The target is the chemotaxis protein CheY from Campylobacterales.

Target sequence: MRILIADDEKELLELLRMSLEDEWIVDTASDVEEAKGHLDAFHYAVVILDRTFHGMDRVKELIAYAKAKNAGTAVLVLSALGGVDDKVEGFGFGADDYLEKPFDIKELRARIVALSRRFGIRRFMIEGIEIDPESESLTRGGEPIVLSKNEHALFFYLLSKAPQIVAREEILDALYDNPQNITSNAIDELVARIRKKLDPKVIKTVKTRGYVIENRL

Starting minibinder sequence: MSKEEIRELAREHFNAFVRVDQILLELGKKYPGLSDEELEEIKRRMRKIEFLKAKRLLEIAKQ

Folding the sequences together gives this model.
Amino acid sequence: MRILIADDEKELLELLRMSLEDEWIVDTASDVEEAKGHLDAFHYAVVILDRTFHGMDRVKELIAYAKAKNAGTAVLVLSALGGVDDKVEGFGFGADDYLEKPFDIKELRARIVALSRRFGIRRFMIEGIEIDPESESLTRGGEPIVLSKNEHALFFYLLSKAPQIVAREEILDALYDNPQNITSNAIDELVARIRKKLDPKVIKTVKTRGYVIENRL
Amino acid sequence: MSKEEIRELAREHFNAFVRVDQILLELGKKYPGLSDEELEEIKRRMRKIEFLKAKRLLEIAKQ
Repeated sequence: MRILIADDEKELLELLRMSLEDEWIVDTASDVEEAKGHLDAFHYAVVILDRTFHGMDRVKELIAYAKAKNAGTAVLVLSALGGVDDKVEGFGFGADDYLEKPFDIKELRARIVALSRRFGIRRFMIEGIEIDPESESLTRGGEPIVLSKNEHALFFYLLSKAPQIVAREEILDALYDNPQNITSNAIDELVARIRKKLDPKVIKTVKTRGYVIENRL
Repeated sequence: MSKEEIRELAREHFNAFVRVDQILLELGKKYPGLSDEELEEIKRRMRKIEFLKAKRLLEIAKQ
């Protein structure tokens, strides 16, 4: 599980990263463009934003950006002492939880765990394609993408193994009752059709090893 | 000290670091003769101390 922490106070970022990196993959950002760069590159289960991070308009922008990249991403806002009005404003921006400063690091950990259980990986995007792993549905711009039976089985098998590289032999054994009757080219042809229907980058070829869906947005 | 005891001590200094503003607010009420400049200098020094202690202890816990 990967988390992002955005705060312009570099000392706090360093202590948070060092405190939490034993449990999670932790990326940090000290400015808005760095935060967006991380959100472009990786899927985050939880994003932690300081409420006053480069001004209120930038915080609103980052929450919207994170949610647009993945609706399943939970956003926790850190706020200064300000009471009920700050909490109400934070939830109005689309934040999922809120934690007042000063906070205990144990309380922050507990909120990260709780948010990850409530908002865990549900739906995400790869190369502009919205994927729902639970329903096994694929959409682009709200329109369904239809895969054949074998294309669908292959894609969601690779997705279930991501980011592990999956050998052609393993794919054959997973997809076919009698894999010895299937030519070695059959998997390559399925991958080619999937790439044509979805995007050339959704499945990576790893020469001599097989195929992988990388955990990238 | 065990690694868990070191982490607990680091947590105490982390918590102190994030509380410095509240500590200084209380100090200013208790000692109203302190100028704003004196309070800011105490704040700066306390933040630095607590940061360095928390960082040092976290580094030790990872070795």

All structures are computed, and the effect of each swap is inferred from those predictions rather than measured.

## Design 1: F17V

The swap F17V, in the binder's first helix, is predicted to impair binding severely. In the starting design, which serves as the template until a variant surpasses it, F17 lies against target residues E11, L12 and L15. Valine reaches only L15, and a new contact between binder V18 and target F103 does not compensate. The short, branched side chain probably cannot cover the surface that the ring spans.

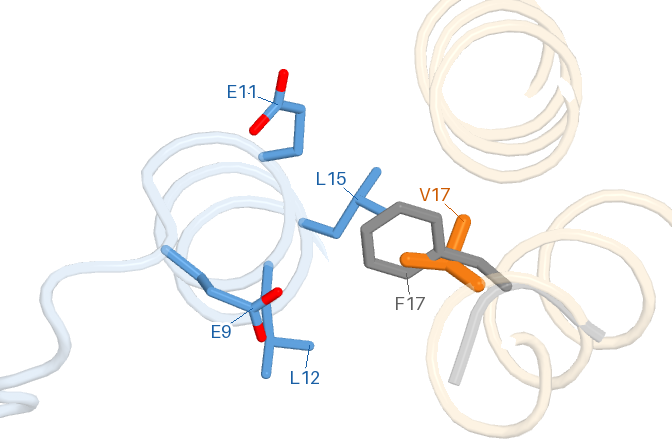
F17V is shown with the old side chain in gray, the new one in orange, and target residues E9, E11, L12 and L15 in blue. These views use one predicted model apiece and draw its polar contacts as dashes; only those that persist from model to model count as bonds in the text.

## Design 2: R47P

In the second helix, R47P is expected to hurt. The template's arginine forms salt bridges with target E9 and E11, whereas proline makes no lasting contact with CheY. Proline also lacks the backbone NH that helical hydrogen bonding uses, so the cost may reflect a disturbed helix as well as the missing charge.

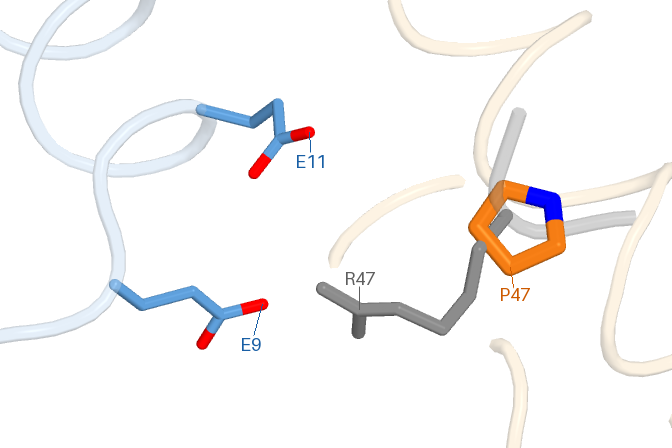
R47P is shown beside target residues E9 and E11.

## Design 3: F17Q

F17Q is expected to hurt greatly. The variant cannot be placed reliably on CheY, so there are no new contacts to compare with those of the ring. Glutamine is polar and presumably a poor partner for target L12 and L15. Taken with the valine result, this suggests that the position needs both bulk and nonpolar character.

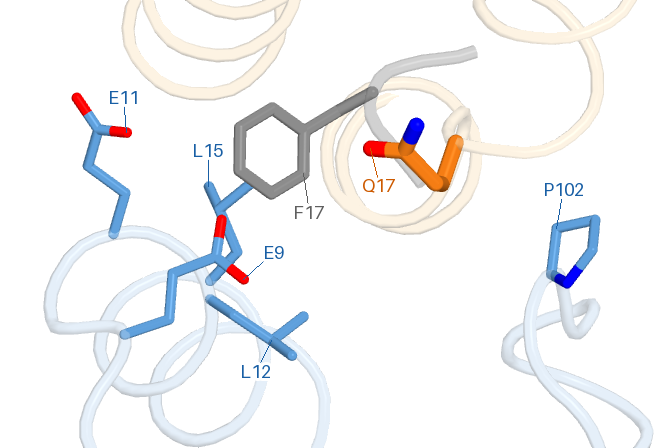
F17Q is overlaid on the template's pose, with target residues E9, E11, L12, L15 and P102.

## Design 4: F51K

A large loss of binding is predicted for F51K, in the second helix. The template's ring rests on target L15 and against E11 and E14, while the lysine variant yields no trustworthy bound arrangement. Although a positive charge might seem suited to those glutamates, the site appears to favor a broad nonpolar face that can cover their methylene groups and the leucine.

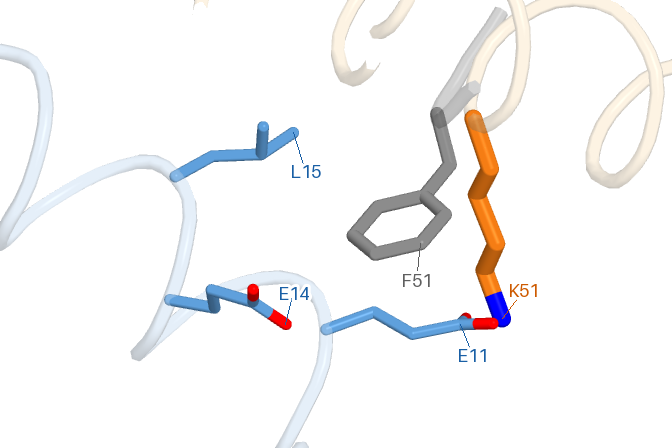
F51K is superimposed on the template's pose, near target residues E11, E14 and L15.

## Design 5: F51L

At the same position, F51L is predicted to impair binding, though less than lysine. Leucine retains contact with target E11 and L15 but not E14. Elsewhere, binder V18 leaves target P102 and binder K62 loses its hydrogen bond to the target's M18 backbone, while binder E8 gains a salt bridge with target K106. A smaller hydrophobic residue seems to do only part of the ring's work, and F51 stays.

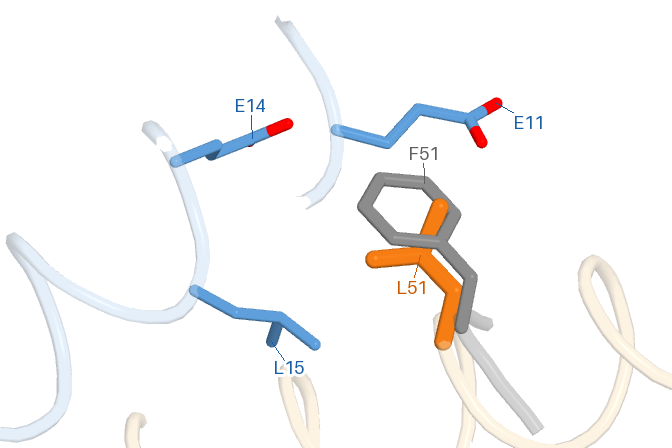
F51L is shown against target residues E11, E14 and L15.

## Design 6: Q22I

Q22I, in the first helix, leaves predicted binding essentially unchanged. Glutamine and isoleucine both lean on P102, in a loop of the target. Making this contact more hydrophobic brings no evident advantage, and the template keeps glutamine.

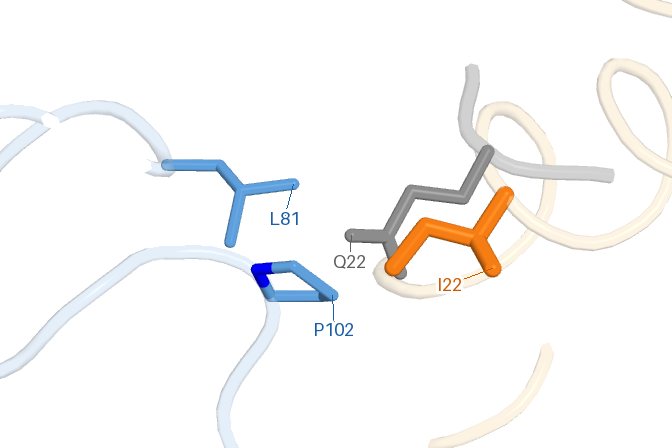
Q22I is shown next to target residues L81 and P102.

## Design 7: R11D

The charge reversal R11D, in the first helix, is predicted to improve binding. Arginine contacts target I105 and K106, which places its positive charge close to that of the lysine. Aspartate still touches I105 and forms a salt bridge with target R109. Replacing repulsion with attraction at this basic patch is the likeliest explanation.

Binder V18 and L58 also gain contacts with target F103 and S19, respectively, although binder R7 now sits near the similarly charged target R109. This design becomes the template, and R11D is carried forward.

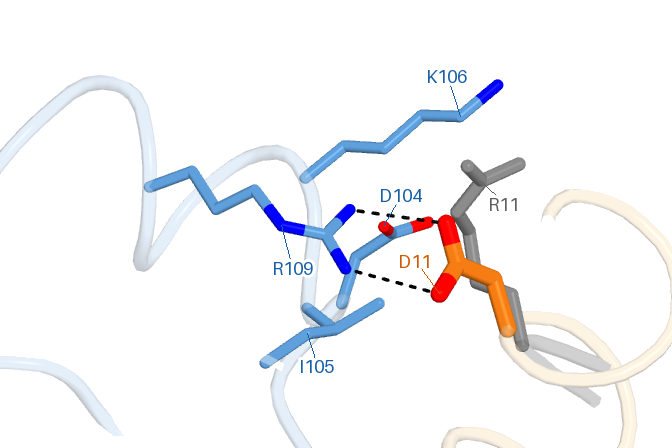
R11D is shown among target residues D104, I105, K106 and R109.

## Design 8: E59D

E59D is expected neither to help nor to hurt. This second-helix position only grazes target M18 with either residue. Shortening a peripheral side chain while preserving its charge probably changes little for CheY, and the swap is not retained.

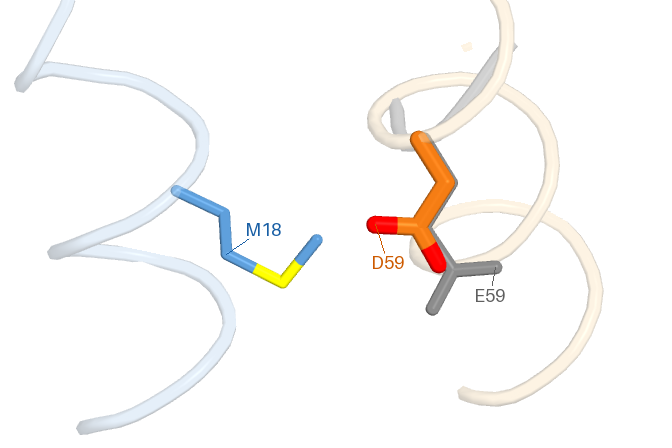
E59D is shown near target residue M18.

## Design 9: R45E

Also in the second helix, R45E makes no appreciable difference to predicted binding. Neither arginine nor glutamate holds a persistent contact with the target. Unlike the reversal at binder position 11, this one has no charged partner across the interface, which may explain its neutrality. The template keeps R45.

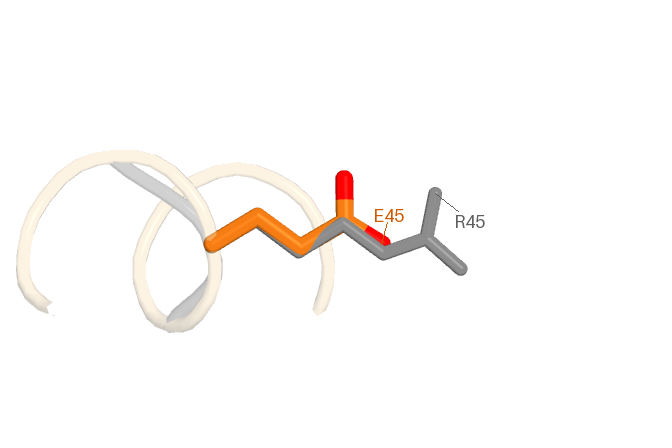
R45E is shown with no target residue close enough to be drawn.

## Design 10: A54M

The second-helix swap A54M is predicted to impair binding sharply. Alanine sits against target L15, and methionine keeps that contact while extending to S19. However, binder K55 loses both its packing and its salt bridge with target E14, and binder L58 parts from target S19. The longer side chain probably disturbs a close fit between helices, costing its neighbors more than it adds.

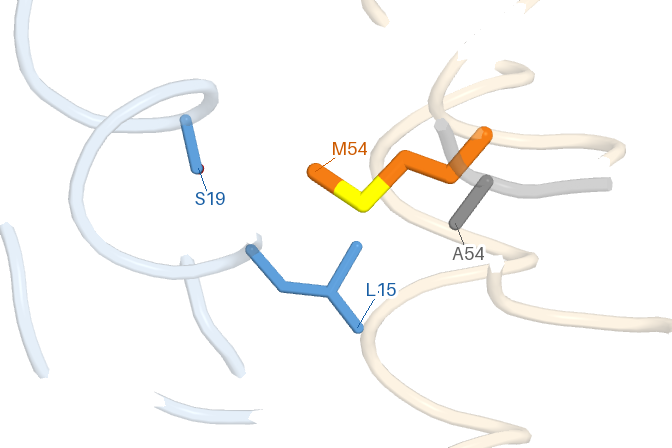
A54M is shown facing target residues L15 and S19.

## Design 11: N15Y

With N15Y, in the first helix, binding is expected to stay about the same. Asparagine lies against target D104 and hydrogen bonds to it and to the backbone of I105. Tyrosine instead settles against target P102 and F103, while binder V18 loses target F103 and binder L58 loses target S19. The new aromatic packing may roughly offset these losses. N15 remains in the template.

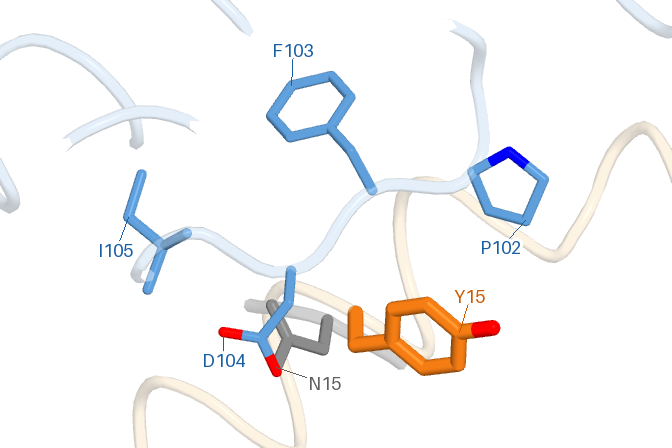
N15Y is shown alongside target residues P102, F103, D104 and I105.

## Design 12: Q22S

Q22S is predicted to be neutral. Serine merely brushes target P102, on which glutamine rests more fully. Since isoleucine is also tolerated here, this contact appears to contribute little, and the template is unchanged.

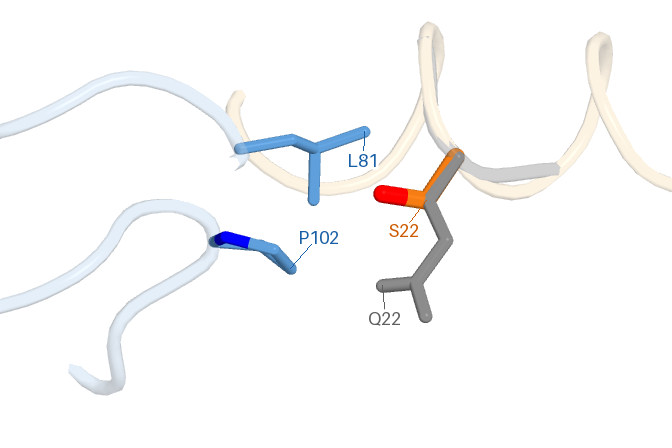
Q22S is shown with target residues L81 and P102.

## Design 13: R7H

Early in the first helix, R7H has little effect on predicted binding. Arginine forms a salt bridge with target D22 but also lies near the positive target R109. Histidine has only a marginal contact with D22. Giving up an attraction and a repulsion together may leave the balance even, and R7 is kept.

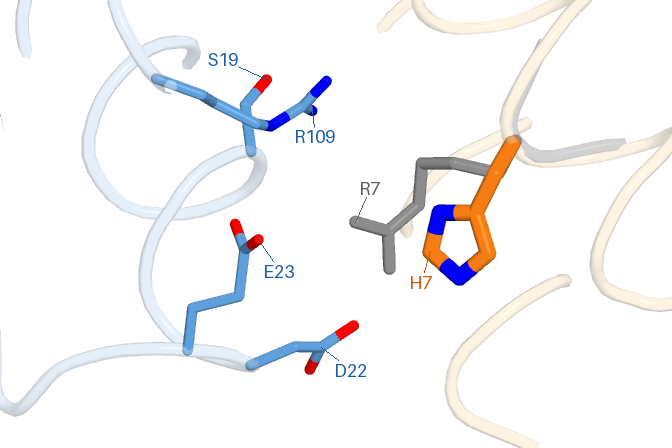
R7H is shown near target residues S19, D22, E23 and R109.

## Design 14: L24I

L24I, in the first helix, is expected to help. Neither leucine nor isoleucine engages CheY consistently, so contacts at this position do not explain the result. Elsewhere, binder R47 regains the salt bridge with target E11 seen in the starting design. A small adjustment between the binder's helices is possible, but remains conjecture. This design, carrying R11D and L24I, becomes the template.

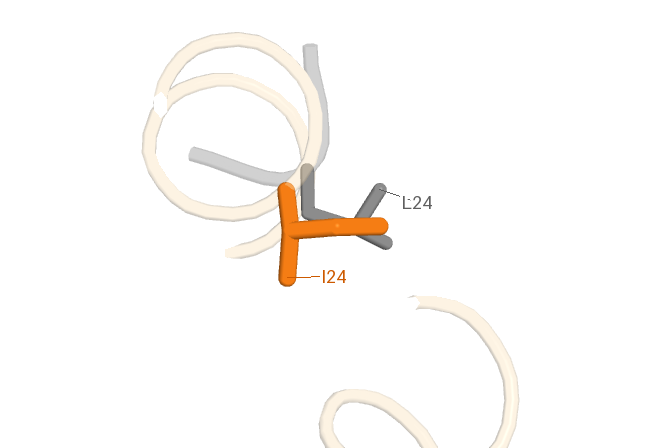
L24I is shown without target residues, as none lies near enough to be drawn.

## Design 15: D11L

D11L is predicted to impair binding. Leucine preserves the contact with target I105 but cannot form aspartate's salt bridge with R109. Binder R7 and K62 also lose salt bridges with target E23 and D22, respectively, and binder Q22 leaves target P102. Aspartate thus outperforms both a basic and a nonpolar residue, which suggests that its negative charge is what matters. D11 stays.

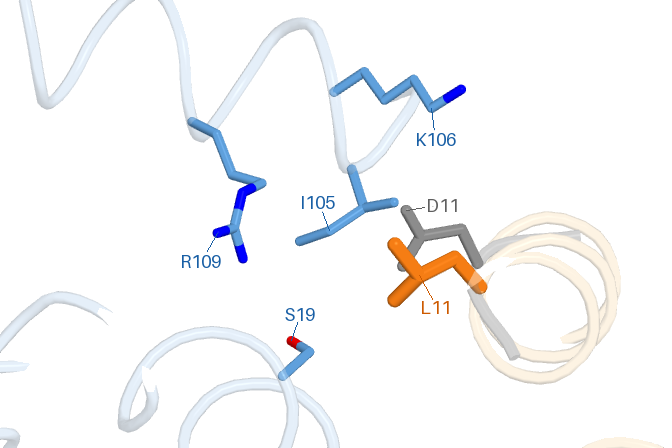
D11L is shown among target residues S19, I105, K106 and R109.

## What CheY wants from a binder

The best design overall is design 14, which combines R11D and L24I and is predicted to bind far better than the starting sequence, with a confidently modelled interface.

Final sequence: MSKEEIRELADEHFNAFVRVDQIILELGKKYPGLSDEELEEIKRRMRKIEFLKAKRLLEIAKQ

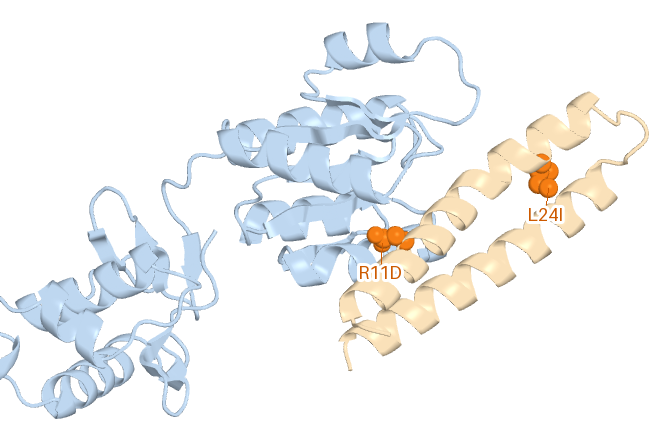
The whole final complex is shown with the target in pale blue, the binder in pale orange, and the side chains changed by R11D and L24I as orange spheres.

The predictions favor a hydrophobic center built around target L15, which binder F14, F17, F51 and A54 all touch. Phenylalanine is preferred to every replacement tried at positions 17 and 51, while position 54 appears to need a small side chain. F14 also reaches target L12, L16, F103 and I105, although no swap tests its importance.

Around this center, the predictions favor complementary charges: an acidic residue at binder position 11, facing target R109, and arginine at position 47, facing target E9 and E11. Binder K55 and K62 likewise pair with acidic target residues, but are untested. Isoleucine is favored at binder position 24, apparently indirectly, and positions 7, 15, 22, 45 and 59 tolerate the swaps tried without benefit.

The changes expected to hurt, and so best avoided, are smaller or polar residues in place of binder F17 and F51, added bulk at A54, proline at R47, and a basic or nonpolar residue in place of D11.